Nanobody substitutions against PqqD

Target, the pyrroloquinoline quinone biosynthesis peptide chaperone PqqD from an unclassified Caballeronia: MNIPMARARPRLRAPFRIEWDAYRRTVAIVHPLGRAELNRSAGEILSLCDGTRALDDIIDALEARFHATGLAADVSRFIDEARSRGWLD

Starting binder, a 124-residue nanobody: QVQLQESGGGLVQAGGSLRLSCAASGRISPIGSVGWFRQAPGKEREFVATVDWIIGDPVYADFVKGRFTLSRDNAKNMVYLQMNSLKPEDTAVYYCGARDYLSIGLSESDFAYWGQGTQVTVSS

Predicted starting complex, target first:
Amino acid sequence: MNIPMARARPRLRAPFRIEWDAYRRTVAIVHPLGRAELNRSAGEILSLCDGTRALDDIIDALEARFHATGLAADVSRFIDEARSRGWLD
Amino acid sequence: QVQLQESGGGLVQAGGSLRLSCAASGRISPIGSVGWFRQAPGKEREFVATVDWIIGDPVYADFVKGRFTLSRDNAKNMVYLQMNSLKPEDTAVYYCGARDYLSIGLSESDFAYWGQGTQVTVSS
């Protein structure tokens, strides 16, 4: 049974990966042909996109960890944009 | 399109405090950042402080440390700059700026959206 796209478990498309540099306090999305630095919010969201979490679970995890509410629209819109960029399946 | 509106500027004596507000509207929530820059007459616009919309760890310019505090209220789409211990050299037009998640530098060119500015004047 196929899960509707809105309930899919977002997963970073190979060969993209997320690299955290604790020393420089930076994060980037990395591809063999280049890299782009991300703000922390984008890095945190994409690090949860490992194919094991539905969108609602990603939102819940972020809200719990960062003591935030009202993230659903922002996170959902970012996930849609990341898919359109080809970063997520 | 993001629209930004600053408020809270004014005249204050040295040692005093002001609280600046930035109201964001429109497409305000890519998971980017909002921040403050300032421009004194004859100078370039210089970075003051920034914070990401979701993760609330502000970054401050070195000259600010200990005097200004940046905070946000996501429910109201507001960002605040609490400015304490103001000095005459803090006199400037203060601008609220915004950028997306791929723009992480602290220069004017890293911010794509700007308000009209609010004047802060600190008298000696």

The site ran from the target's strand at A36 and E37, through a loop at L38 and N39, onto a helical face bearing R40, S41, A42, F78, E81 and R85, with W87 nearby. The starting binder covered it with I31 in CDR1, D52, I54, I55 and D57 in CDR2, and Y101 and I104 in CDR3. Numbering is sequential along each chain, with no antibody scheme applied. All structures and binding outcomes were computed, and none was measured. Each step was built on the running best, initially the starting binder.

Step 1. Relative to the running best, Y101->F + A112->D was predicted to disfavor complex formation. Phenylalanine kept the backbone hydrogen bond to target N39 and the packing on A42, F78, E81 and W87, but lacked tyrosine's hydroxyl and lost the hydrogen bonds to E81 and R85. That may have been the cost, although position 112, which had no stable contact, changed too.

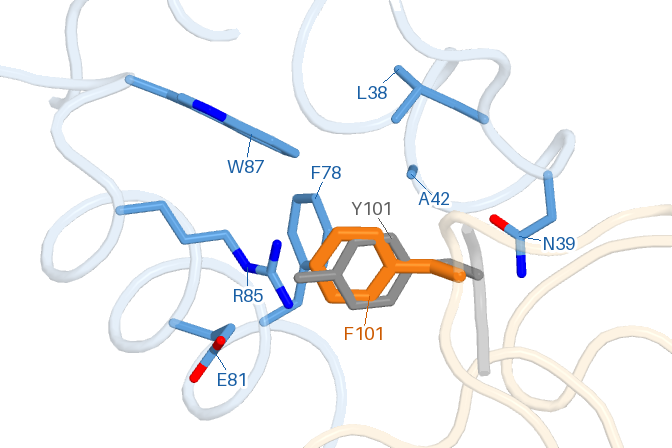
Y101->F, with the old side chain gray, the new one orange, and target residues including N39, F78, E81 and R85 blue. Throughout, dashed lines are the polar contacts of just the one model drawn; the text goes by what most predictions agree on, which may be fewer bonds.

Step 2. After Y101->R + L102->F + I104->L, predicted binding deteriorated sharply. No reliable complex emerged. Arginine would have put a positive charge near target F78, W87 and R85, a plausible mismatch, but the other substitutions could also have contributed.

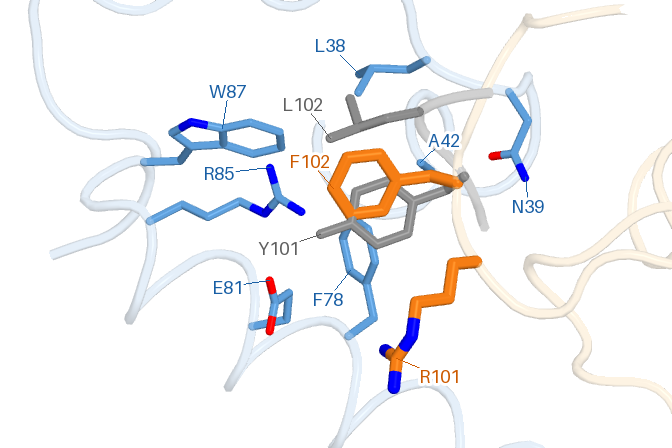
Y101->R and L102->F beside target N39, F78, R85 and W87.

Step 3. With I104->T in place, modelled binding was about the same. Threonine retained isoleucine's packing on target E37, L38 and N39 and added a hydrogen bond to E37. Binder D52 lost its contacts with target N39 and R40, perhaps offsetting the gain. The substitution was not kept.

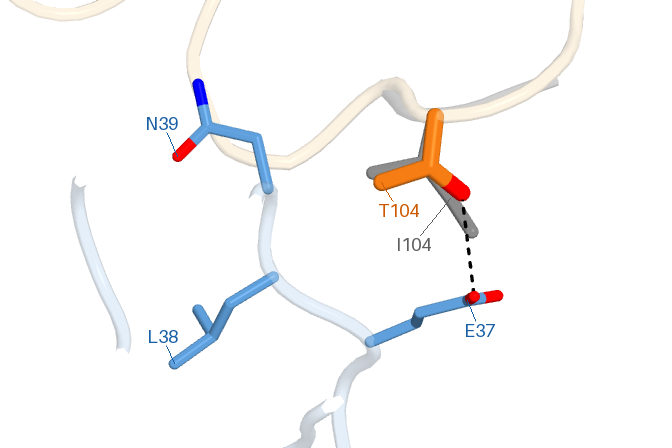
I104->T beside target E37, L38 and N39.

Step 4. Y101->F + I104->T + A112->D was predicted to make a tighter binder and became the running best. F101 preserved the ring packing, T104 lay against target E37 and N39, and D112 stayed out of contact. New salt bridges joined binder R27 to target E81 and binder D100 to target R85. Dropping the hydroxyl may have freed those target residues for charged partners, but the bridges had not appeared in step 1, so the benefit seemed to need the combination.

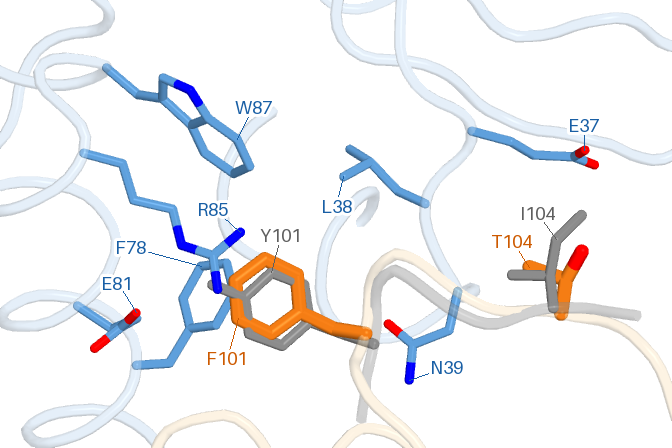
Y101->F and I104->T beside target E37, N39, F78, E81 and R85.

Step 5. For I54->K, the computed call was much weaker binding. Isoleucine had rested on target I45 and D74. Lysine formed a salt bridge with D74 but left I45, and binder W53 lost its hydrogen bond to D74. The new charge pair apparently did not repay the lost contacts.

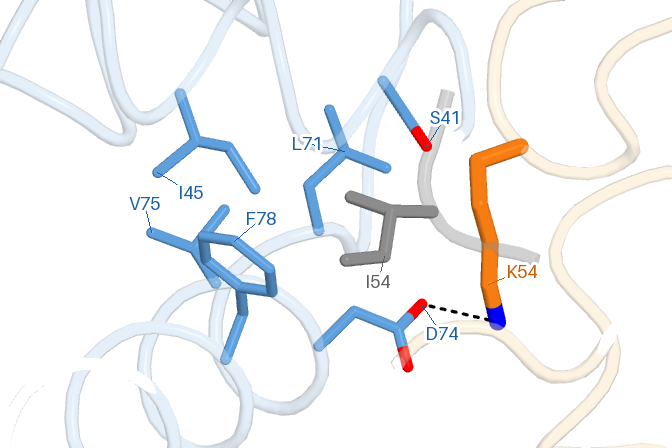
I54->K beside target S41, I45, L71 and D74.

Step 6. The short version for F101->H was far worse predicted binding. Histidine held none of phenylalanine's contacts, the binder shifted, and its R27 lost the bridge to target E81. A smaller, more polar ring probably suited the patch formed by target A42, F78 and W87 poorly.

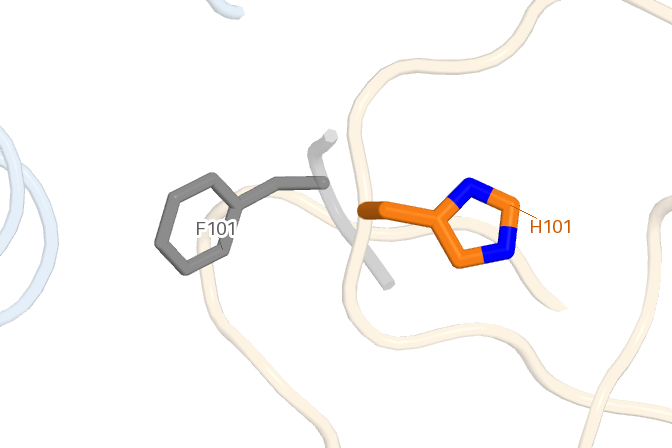
F101->H, with the old binder laid onto the new pose and no target residue near enough to draw.

Step 7. D52->A + D100->I appeared in the prediction to strongly disfavor complex formation. The model found no dependable pose. Binder D52 had hydrogen-bonded to target N39 and S41, and D100 had paired with target R85. Nonpolar side chains could do neither job, though the two losses could not be separated.

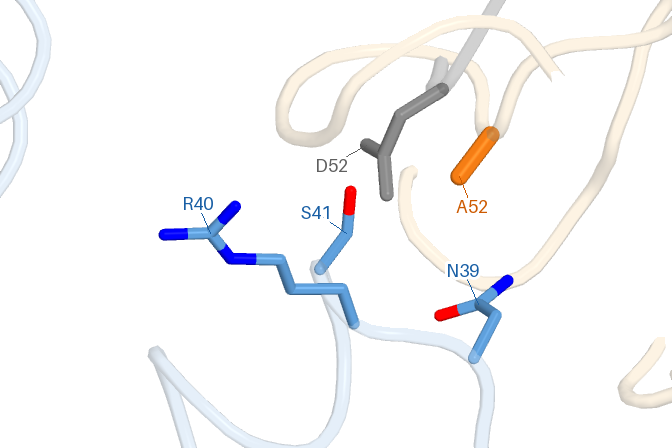
D52->A beside target N39, R40 and S41.

Step 8. Following I55->R + F101->Y + L102->N, computed binding fell steeply. R55 gained a salt bridge with target E44 but sat near the like charges of target R40 and R65. Y101 again hydrogen-bonded to target E81 and R85, while N102 gave up leucine's packing on W87. The pose moved and binder R27 lost its bridge. Repulsion and lost packing were both plausible causes.

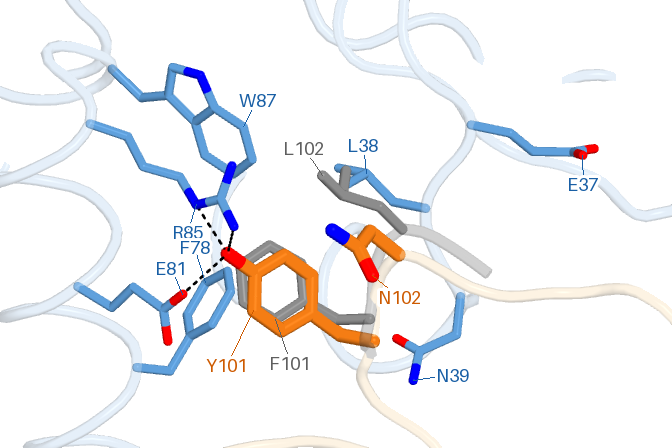
F101->Y and L102->N beside target E37, E81, R85 and W87.

Step 9. With D52->Q + I54->H + F101->W, binding was expected to be far weaker. There was no trustworthy pose to inspect. Three side chains had grown at once, possibly disturbing the hydrogen bonds to target N39 and S41 or the packing on I45 and F78.

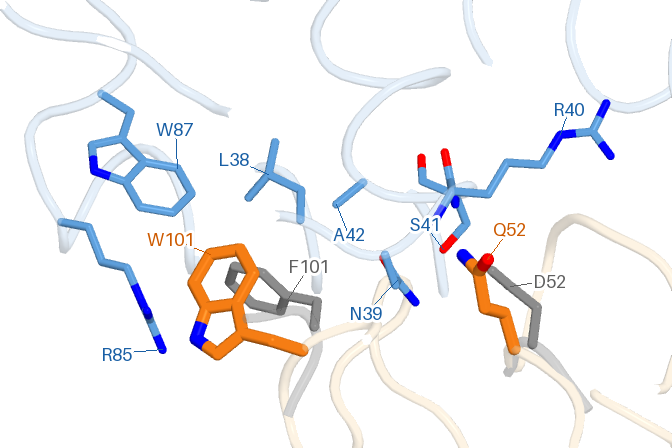
F101->W and D52->Q laid onto the earlier pose, beside target N39, S41, R85 and W87.

Step 10. P30->S made a tighter binder in the model and was carried forward. Proline had only grazed target R85, and serine only grazed E81 and R85, so local contacts did not explain the gain. Removing proline may have let CDR1 settle differently. Elsewhere, binder T104 gained a hydrogen bond to target E37.

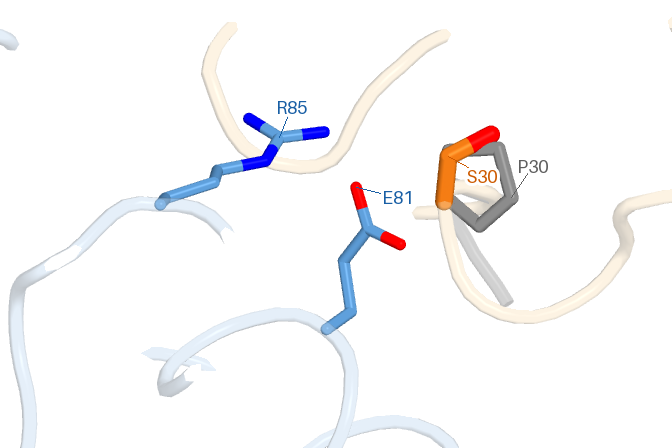
P30->S beside target E81 and R85.

Step 11. For I55->A + D57->N + F101->D, the predicted call was greatly weakened binding. No credible complex formed. The substitutions trimmed the side chain lying on target F66, removed the charge paired with target R40, and replaced the central ring with an acid near target E81. Any of these might have sufficed.

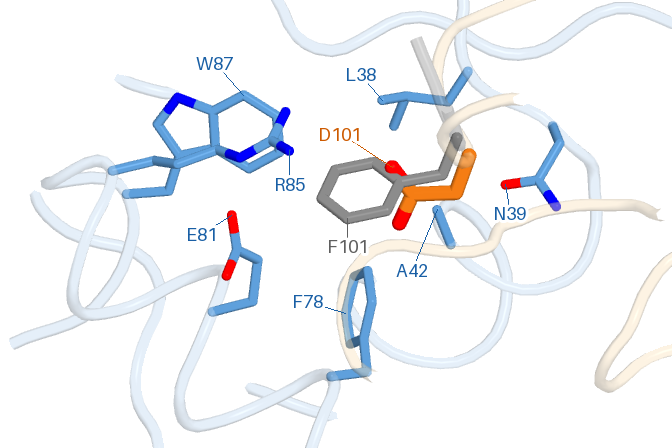
F101->D laid onto the earlier pose, beside target A42, F78, E81 and W87.

Step 12. In short, D52->S + F101->W + T104->G gave worse predicted binding. S52 still hydrogen-bonded to target N39 and S41 but lost the bond to the S41 backbone. W101 packed on target N39, A42 and F78 while leaving E81, R85 and W87. G104 lost threonine's hold on target E37 and L38. Contacts thinned at all three positions, leaving the cause open.

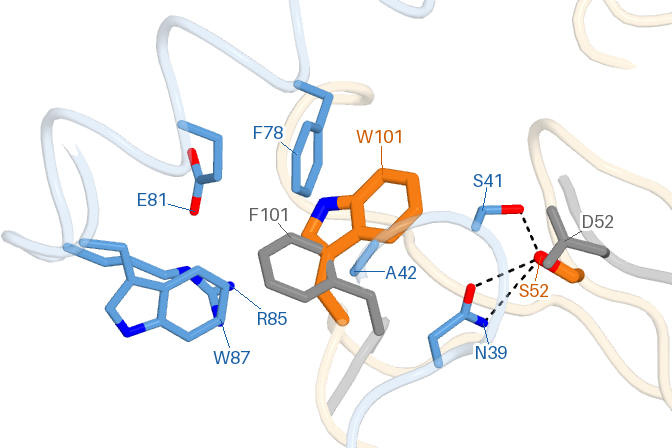
F101->W and D52->S beside target N39, S41, A42 and F78.

Step 13. S33->A + F101->W seemed in the model to leave complex formation unaffected, and was not kept. W101 sat as in step 12, position 33 still only brushed target N39, and binder R99 gained a hydrogen bond to N39. Tryptophan thus looked tolerable, pointing to position 52 or 104 for the previous loss, unless A33 compensated here.

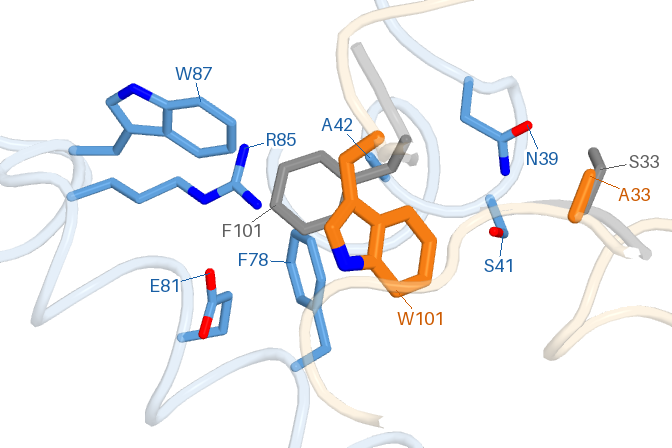
F101->W and S33->A beside target N39, S41, A42 and F78.

Step 14. After L102->V + S103->G, predicted binding improved, giving a new running best. Valine kept leucine's packing on target W87. Serine had scarcely reached the target, whereas G103 formed a backbone-to-backbone hydrogen bond with target E37. Glycine's flexibility may have let CDR3 meet the strand, though neither substitution was tested alone.

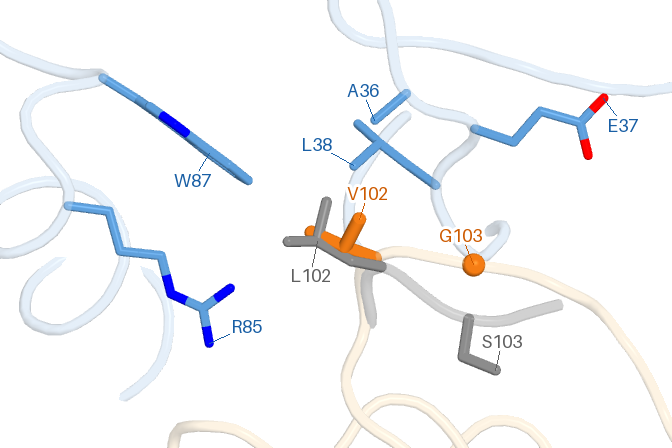
L102->V and S103->G beside target A36, E37, L38 and W87.

Step 15. With I28->T, computed binding stayed level with the running best, which was retained. Isoleucine had packed on target R77 and threonine hardly reached it, suggesting that this contact contributed little.

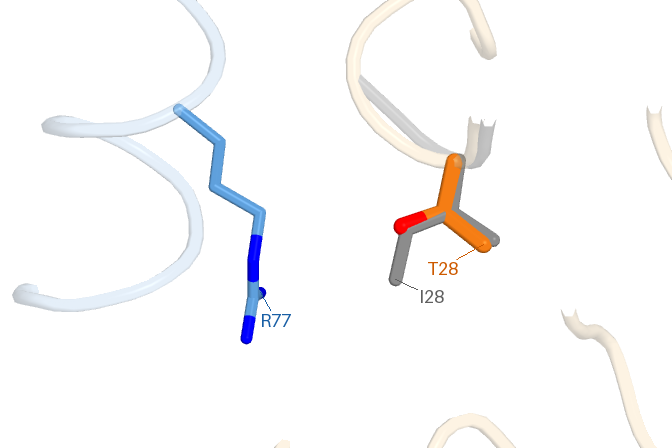
I28->T beside target R77.

Step 16. I28->M + S30->L + V102->T was predicted to make a looser binder. M28 slipped away from target R77, L30 remained marginal, and polar T102 lost valine's packing on target W87. Since losing the R77 contact had been harmless in step 15, position 102 or 30 was the likelier cause.

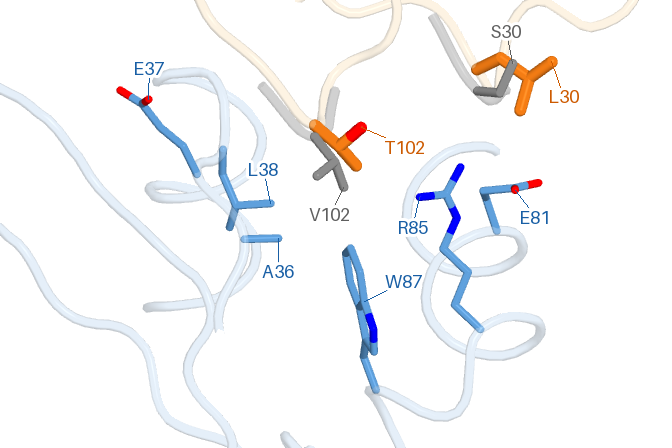
V102->T and S30->L beside target E37, E81, R85 and W87.

Step 17. For I55->G + D100->Q, the modelled call was much weaker binding. The binder could not be placed with confidence. Glycine had no side chain to lay on target R40, S41 and F66, and neutral glutamine could not form a salt bridge with target R85. Either could have been responsible.

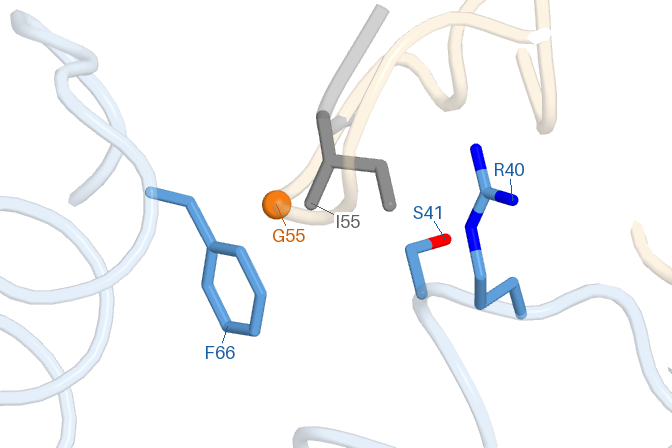
I55->G beside target R40, S41 and F66.

Step 18. The short version for D100->W was far worse expected binding. Tryptophan packed on target R85 in place of the salt bridge, and binder F101 lost its own contact with R85. Bulk may have contributed, but together with steps 7 and 17 this suggested that R85 needed an acidic partner.

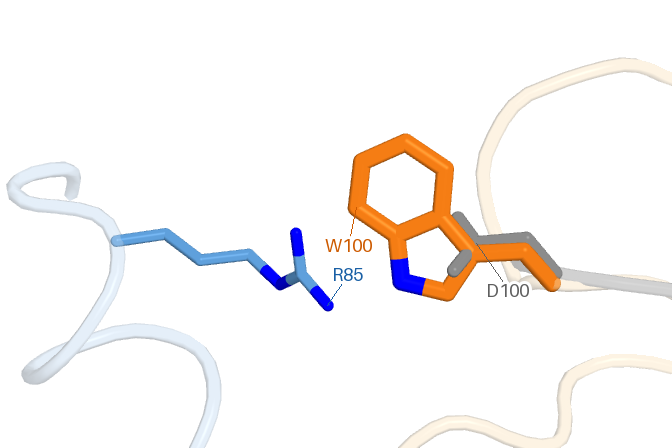
D100->W beside target R85.

The overall best came from step 14 and carried P30->S + Y101->F + L102->V + S103->G + I104->T + A112->D. It had a confidently modelled interface and was predicted to bind far better than the starting binder.

Final sequence: QVQLQESGGGLVQAGGSLRLSCAASGRISSIGSVGWFRQAPGKEREFVATVDWIIGDPVYADFVKGRFTLSRDNAKNMVYLQMNSLKPEDTAVYYCGARDFVGTGLSESDFDYWGQGTQVTVSS

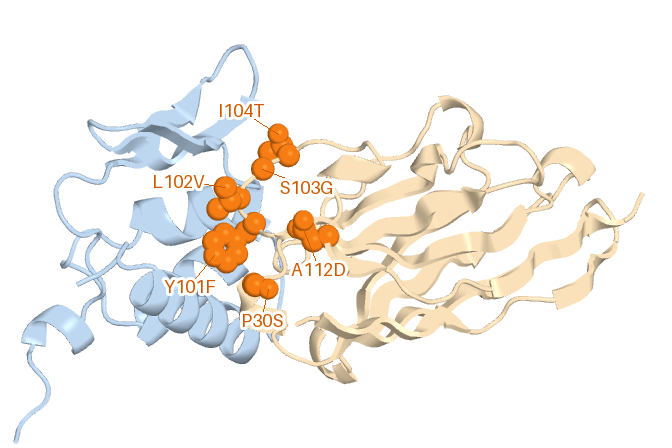
The final complex, with the target pale blue, the binder pale orange and the side chains changed from the start as orange spheres.

The predictions favored a large aromatic ring at binder position 101, lying on target A42 and F78 with its backbone bonded to N39. Phenylalanine served in the best design and tryptophan appeared tolerable. Beside it, they favored a nonpolar residue at 102 against target W87, with G103 and T104 hydrogen-bonding to target E37. Serine was preferred to proline at binder position 30.

Charged partners surrounded that core: binder D100 for target R85, R27 for target E81, and D57 for target R40, with D100 the best supported. In CDR2, the favored designs kept D52 bonded to target N39 and S41, I54 against target D74, and I55 against target F66.

The clearest things to avoid, each predicted to be costly alone, were histidine at binder position 101, lysine at 54 and tryptophan at 100. Charged residues at 101, polar residues at 102 and replacements of D52, I55 or D57 also fared poorly, but only in combinations, so their individual costs remained uncertain.